Engineering a nanobody against Csm2

The starting design is a nanobody modelled with all three of its CDR loops against a mostly helical face of Csm2, a bacterial CRISPR system protein. All structures and binding outcomes here are predicted by computation, and none comes from experiment.

Target sequence: MTGNALSLNKQANELGQYFAQGGERDRLSSSQIRNVLDKLQRMKSFDLTKLQLLRPLLAYAAGRHGGKVKELQKISDQAIQMVQNDQHFVNFKNFFEAIVAYHRYHGGK

Starting nanobody: QVQLQESGGGLVQAGGSLRLSCAASGRTGNIFNMGWYRQAPGKERELVATIRLERIAIYADSVRGRFTIARDNAKNTVYLQMNSLNPEDTAVYYCNADALSLADFTFPSYWGQGTQVTVSS

Predicted structure:
């Protein structure tokens, strides 16, 4: 509970900081993750088929943009493969949203 | 469970270099990040560096530019290259791995037994 919240914040903060670092060509931009975030936010509950369809969308974005989009894709794909129920899905969604929030906190655009 | 084994510690003169290694074994498939912490006598354990995937590295300010963390995911091994060592780097260095658990969204931590690094003036 308190320890779990701190662990999520620590992981998401470190990732957000990393993704906001670098020059314009290297850093993750807010537009590069918005499409995936929008699709994820529209999912009201765990749906295995819809969740599995996010994986090729992430891979496509990583292939087109490269750089840190590919790293975000790898982290997200690892987590998606672990989602088996509604509680896992809520936790994954919260994790992804926290990464996006800390990305903007650390100056990502 | 994850078991971590450090190696590469020892005695080195100031200005010298050491390379630490840590191999993970056991249930390694859900390891999210690996890293190094250190603890000097009378001080609290502090982060030195952590890495996710092969390139997502974060460093403590005190080691930035001198230490480099690297990870070989195929071998489940993390390395710490320590250059320009000074006596203040003297500590026990602990390997760490955090796993990802979606059940309660925790990152359970695993620790090695530590390896001593001593930097003489």
């Amino acid at each position: 509970m308190t320890g779990n919240a701190l662990s999520l914040n620590k992981q998401a903060n470190e990732l957000g900081q990393y993704f906001a670092q670098g020059g314009e060509r290297d850093r993750l931009s807010s537009s590069q993750i918005r499409n995936v975030l929008d699709k994820l936010q529209r999912m009201k509950s765990f749906d295995l088929t819809k969740l599995q369809l996010l994986r090729p969308l992430l891979a496509y974005a990583a292939g087109r943009h490269g750089g840190k989009v590919k790293e975000l894709q790898k982290i997200s794909d690892q987590a998606i493969q672990m989602v088996q129920n509604d509680q896992h899905f809520v936790n994954f969604k919260n994790f992804f949203e926290a990464i996006v929030a800390y990305h903007r906190y650390h100056g990502g655009k | 469970q994850v078991q971590l084994q450090e190696s590469g510690g020892g005695l080195v003169q100031a200005g010298g270099s050491l390379r630490l290694s840590c191999a993970a074994s056991g249930r390694t498939g859900n390891i999210f990040n690996m890293g190094w912490y250190r603890q000097a006598p009378g001080k609290e354990r502090e982060l030195v560096a952590t890495i996710r995937l092969e390139r997502i590295a974060i460093y403590a300010d005190s080691v930035r530019g001198r230490f480099t963390i690297a990870r070989d995911n195929a071998k489940n091994t993390v390395y710490l290259q320590m250059n320009s060592l000074n006596p203040e780097d003297t500590a026990v260095y602990y390997c760490n791995a955090d796993a990802l658990s979606l059940a309660d969204f925790t990152f359970p931590s695993y620790w090695g037994q530590g390896t001593q690094v001593t930097v003489s003036s």

Residues are numbered sequentially along each chain, not by an antibody scheme. In CDR1, F32 lies against target Q11, L15 and I75, and N33 hydrogen-bonds to Q11. In CDR2, R52 and R55 form salt bridges with target E14 and E71 respectively, while L53 and I56 rest around target I75. In CDR3, L100 and L102 cover target M82, F105 meets target L8, N91 and F92, and F107 meets target S7, L8, Q11 and F95.

The first variant combines F32G, L53R and D104S, and predicted affinity decreases sharply. No reliable binding pose emerges, so only the old contacts offer clues. Glycine removes the ring that covered target L15 and I75, and arginine brings a positive charge to where L53 touched target K74. Either could plausibly cost more than replacing the peripheral D104.

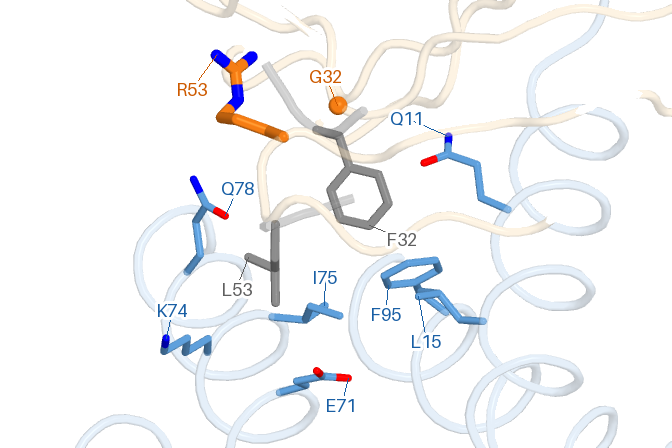
F32G and L53R near target Q11, L15, K74 and I75, with old side chains in gray, new ones in orange and target residues in blue. In every panel, a dashed line is a polar contact in that particular model; a bond that most other predictions lack is treated as absent in the text.

With R55T and S109G, the nanobody comes out far ahead of the start in the prediction. T55 replaces the salt bridge to target E71 with a hydrogen bond, position 109 makes no steady contact before or after, and binder F105 gains packing on target H88. A short polar side chain may suit E71 better than a long, flexible one, though the glycine could also contribute. Both changes are carried forward.

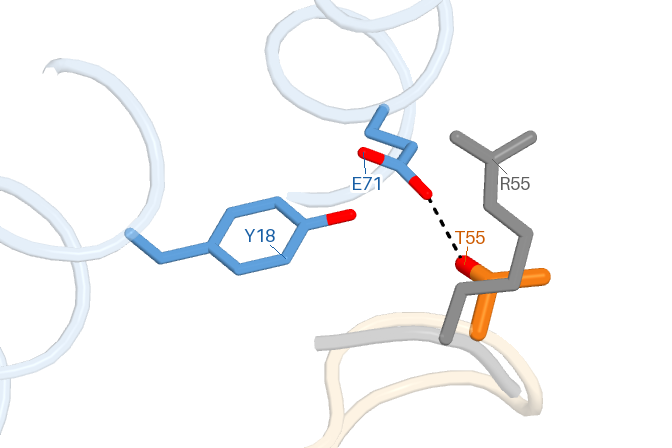
R55T beside target Y18 and E71.

Adding L53Y and L102F gives a much poorer predicted binder than the best design so far, with no dependable pose. L53 had fitted against target E71, K74 and I75, and L102 against target M82. Aromatic rings may be too bulky at one or both sites, and the leucines stay.

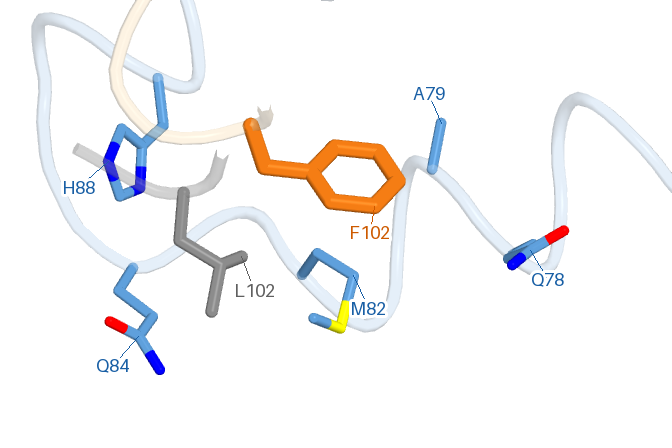
L102F near target A79, M82 and H88.

The pair T55L and D98L lowers predicted affinity greatly, and the variant cannot be placed with confidence. In the best design so far, T55 hydrogen-bonds to target E71, while D98 forms a salt bridge with target K10 and a hydrogen bond with Q11. A leucine side chain can make none of these interactions, which is a likely reason for the loss.

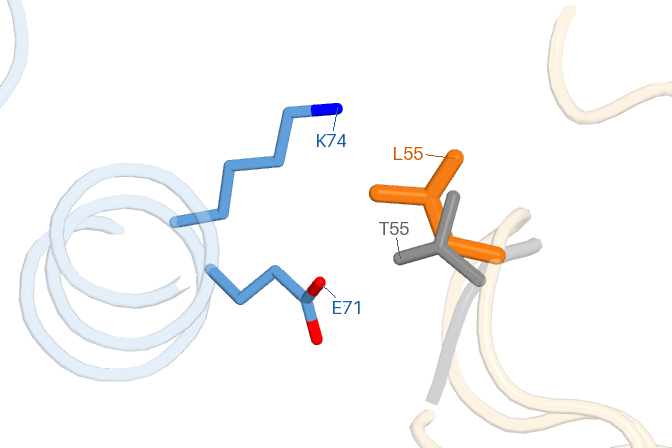
T55L beside target E71 and K74.

A variant carrying R52I and I56L falls far behind in the prediction, and its pose is uncertain. Isoleucine cannot reproduce the salt bridge from R52 to target E14 or its hydrogen bond to Q11. I56L is chemically milder, but it moves the branch point of a side chain fitted against target L15, Y18, E71 and I75.

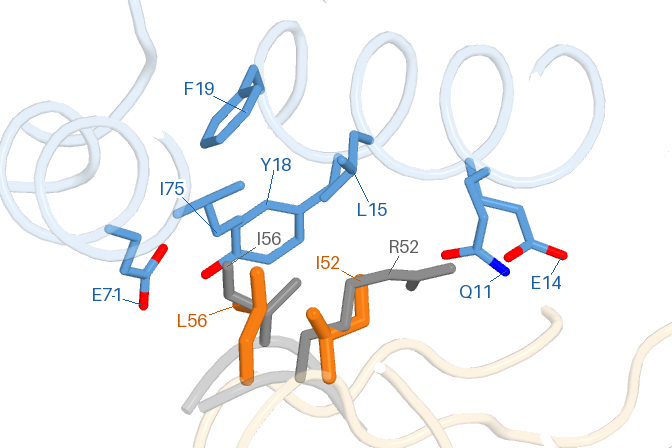
R52I and I56L among target Q11, E14, L15, Y18 and I75.

When N33W and T106S are made together, predicted affinity drops steeply and no convincing complex forms in the model. Tryptophan may crowd the spot where the small N33 hydrogen-bonded to target Q11. Serine also trims a methyl group from T106, which lay against target N4.

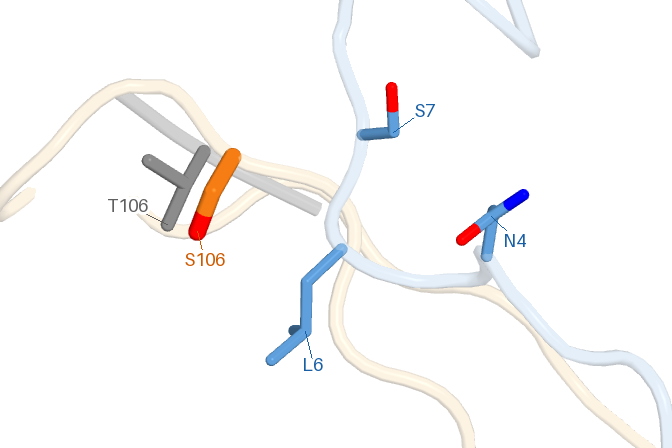
T106S near target N4, L6 and S7.

The next variant has F32W, F105Y and P108F, and predicted affinity increases. W32 keeps the packing on target I75 and Q78, gives up L15, and reaches A79 and F95. It also hydrogen-bonds to target Q11; unlike phenylalanine, tryptophan offers a ring NH along with its broad hydrophobic face. Y105 stays on target N91 but shifts from the patch around M82 and H88 toward L8 and N94, and F108 meets target A5 where proline had no lasting contact. Binder L102 gains packing on target V83 and H88, while some contacts lapse, including the salt bridge from D98 to target K10. The gain cannot be assigned to any one change, and all three join R55T and S109G in the best design so far.

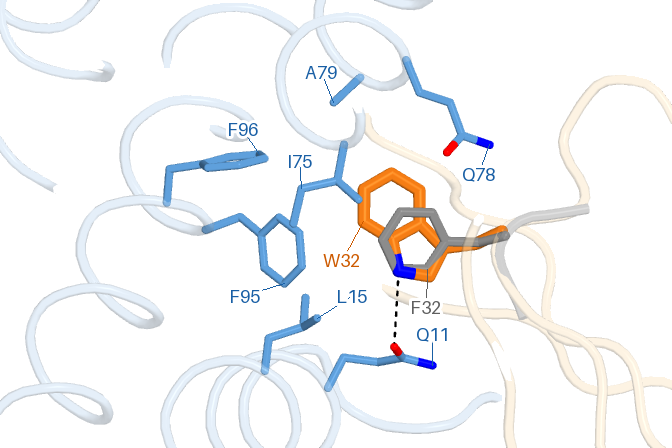
F32W among target Q11, I75, Q78, A79 and F95.

On this new background, T55H, D98Q and F108W make a much poorer predicted binder. H55 only grazes target E71 and Q98 only grazes target L6 and Q11, so the hydrogen bonds at both positions are gone. W108 lies on target G3 instead of A5. The larger polar residues may lack the geometry that let the short ones bond.

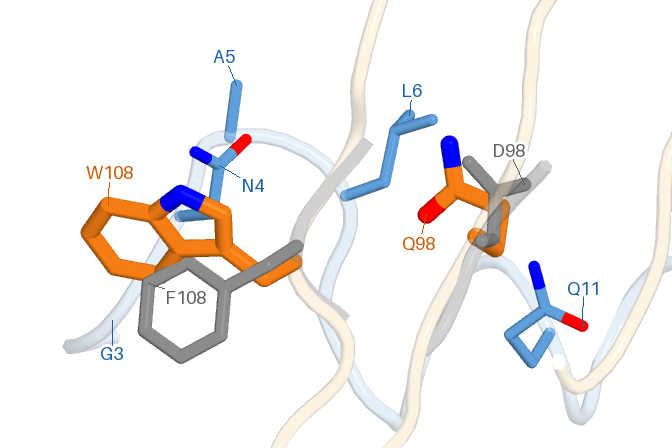
F108W and D98Q near target G3, A5, L6 and Q11.

Predicted affinity decreases greatly with L53V and E54D. V53 still touches target K74 and I75 but trades E71 for Q78, and D54 gains a salt bridge to target K74. Elsewhere, binder N30 leaves target M82 and W32 loses its hydrogen bond to Q11. The new salt bridge apparently does not make up for a disturbed fit in CDR1.

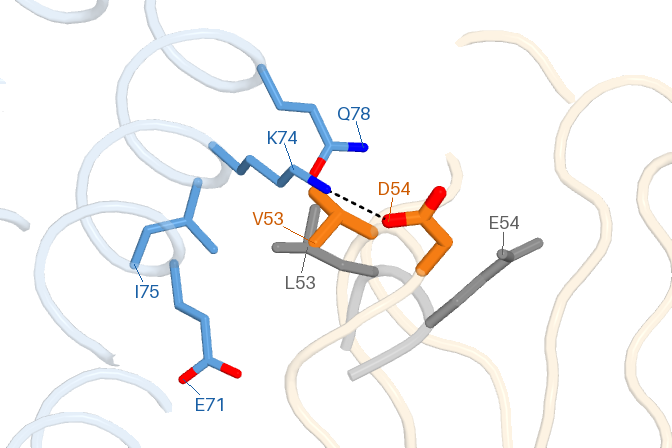
L53V and E54D beside target E71, K74, I75 and Q78.

Combining I56T, A103R and F107V puts the design far behind in the prediction. T56 no longer holds target L15, Y18 or E71. V107 retains the backbone hydrogen bond with target L6 and still touches Q11, but loses the ring's packing on L6, L8 and F95. R103 adds a backbone hydrogen bond to target Q87, which seems a poor exchange for so much hydrophobic contact.

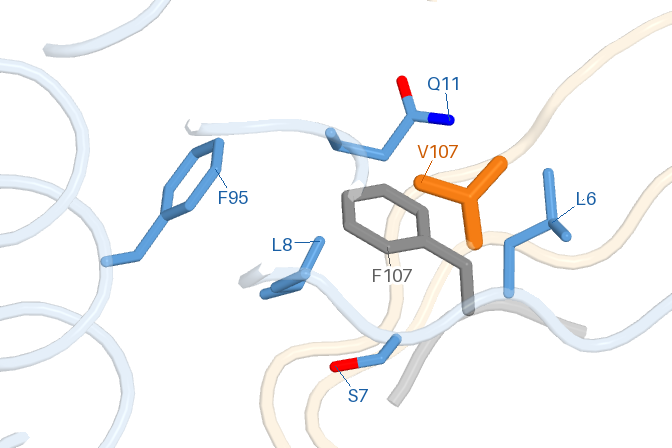
F107V near target L6, L8, Q11 and F95.

The changes W32L, N33H and G109N bring a large decrease in predicted affinity. L32 merely brushes target I75 and Q78, and neither it nor H33 hydrogen-bonds to target Q11. N109 keeps the backbone hydrogen bond that G109 makes with target N4 and adds contact with L6, but the loosening of CDR1 probably outweighs this.

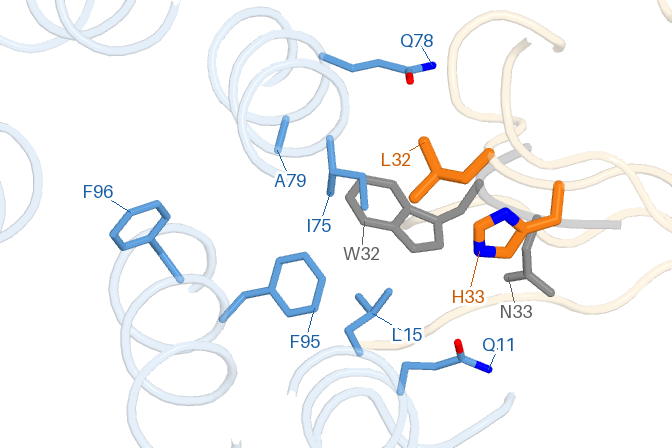
W32L and N33H near target Q11, I75, Q78 and F95.

A variant with W32Y and L53I is a far poorer predicted binder than the best design so far. Y32 packs only on target I75, and I53 only on target K74. Binder positions 32, 33 and 52 all lose their hydrogen bonds to target Q11, although E54 gains a salt bridge to K74. This suggests that keeping a residue's chemical class is not enough when its shape changes.

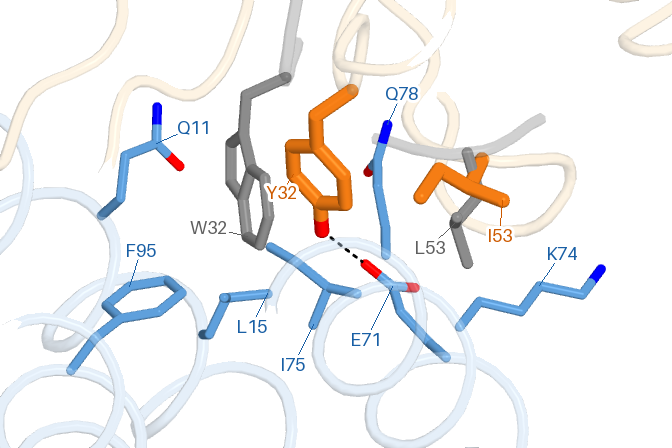
W32Y and L53I among target Q11, K74, I75 and F95.

With W32I and G109Q, predicted affinity falls a long way. Of the tryptophan's target partners, I32 keeps only Q78, and binder D98 also loses its hydrogen bond to target Q11. Q109 adds packing along target G3, N4 and L6, but extra contact with this loop does not appear to replace the large ring on the helices.

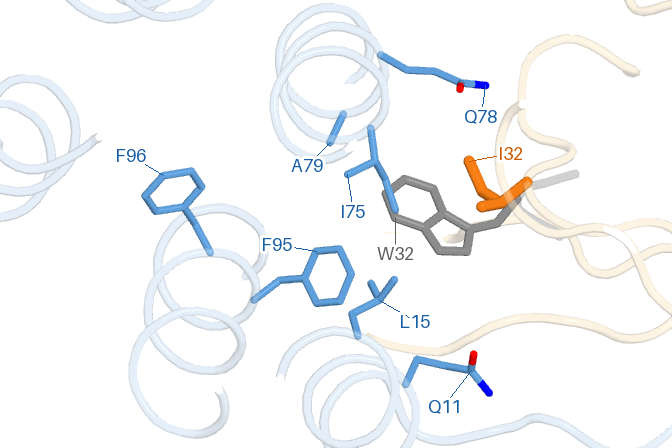
W32I near target Q11, I75, Q78, A79 and F95.

The set I31V, L53T and Y110R comes out far behind in the prediction. V31 preserves the backbone hydrogen bond to target Q78, and R110 hardly reaches target G3. The clearest difference is at T53, which lets go of target E71, K74 and I75, while binder W32 loses its hydrogen bond to Q11. Lost leucine packing is a plausible cause, though it is not tested alone.

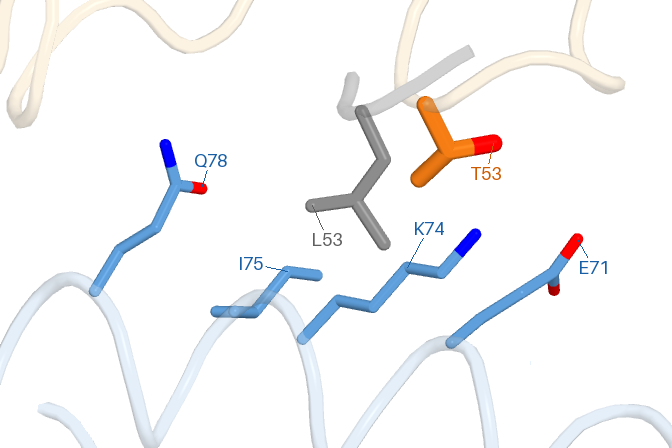
L53T beside target E71, K74, I75 and Q78.

Introducing D98K and Y105A decreases predicted affinity sharply. K98 lies against target L6 instead of hydrogen-bonding to Q11, and its positive charge may be unwelcome near target K10. A105 still touches target N91 but no longer reaches L8 or N94. Binder W32 loses its hydrogen bond to Q11 here too.

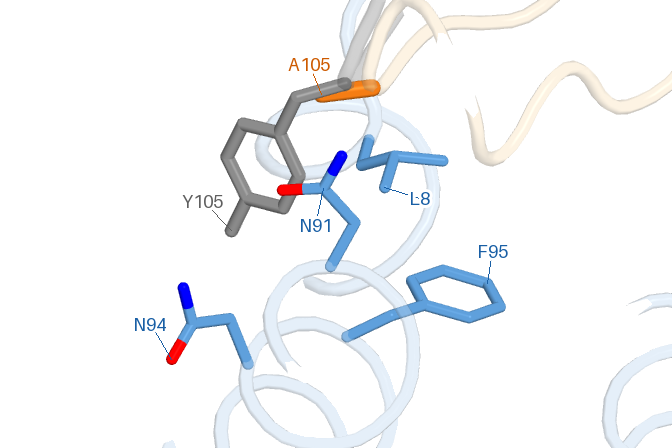
Y105A near target L8, N91, N94 and F95.

Together, R52N, D98Y and Y105L yield a much poorer predicted binder, with no trustworthy pose from which to read new contacts. The changes remove the charge that paired with target E14, replace side chains that hydrogen-bonded to target Q11, and take away the ring lying on target L8, N91 and N94. Any of these could contribute.

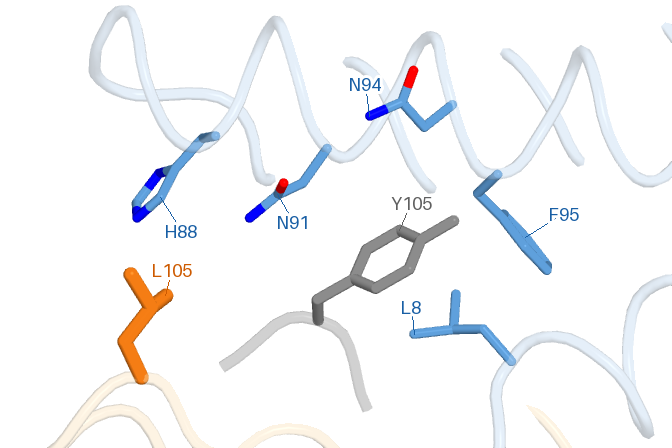
Y105L near target L8, N91 and N94, with the variant laid onto the earlier design's pose.

The best design overall carries F32W, R55T, F105Y, P108F and S109G. It comes out far ahead of the start in the prediction, and its interface is modelled with moderate confidence.

Final nanobody: QVQLQESGGGLVQAGGSLRLSCAASGRTGNIWNMGWYRQAPGKERELVATIRLETIAIYADSVRGRFTIARDNAKNTVYLQMNSLNPEDTAVYYCNADALSLADYTFFGYWGQGTQVTVSS

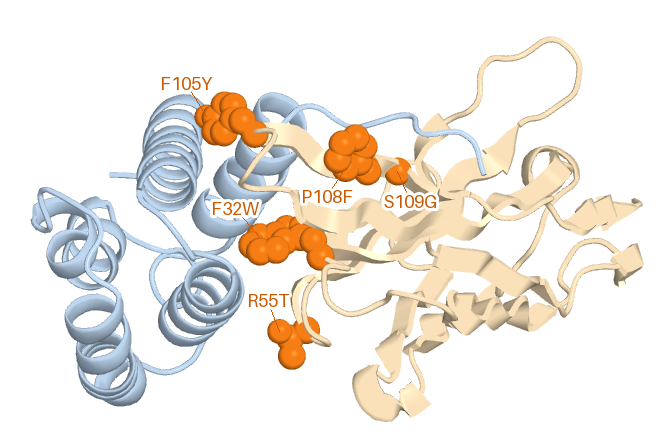
The whole final complex, with the target in pale blue, the binder in pale orange and side chains that differ from the start as orange spheres.

On this face of Csm2, the predictions favor hydrophobic packing arranged around a polar center, target Q11. Because the changes come in groups, each position's preference is an inference. Binder W32, N33, R52 and D98 all hydrogen-bond to Q11. Tryptophan appears to suit position 32 because it also spans target I75, Q78, A79 and F95, and arginine suits position 52 by pairing with target E14.

Around that center, the favored binder has leucine at 53 for target K74 and I75, a small hydrogen-bonding threonine at 55 for E71, and isoleucine at 56 for L15 and Y18. Its CDR3 puts leucines at 100 and 102 on target M82, aromatic rings at 105 and 107 around L8, and phenylalanine at 108 on A5, with backbone hydrogen bonds to N4 and L6. The predictions disfavor variants that shrink the side chains at 32, 105 or 107, reshape the leucine at 53, or replace the polar partners of Q11, even when they gain a salt bridge to K74 or extra packing on the target's N-terminal loop.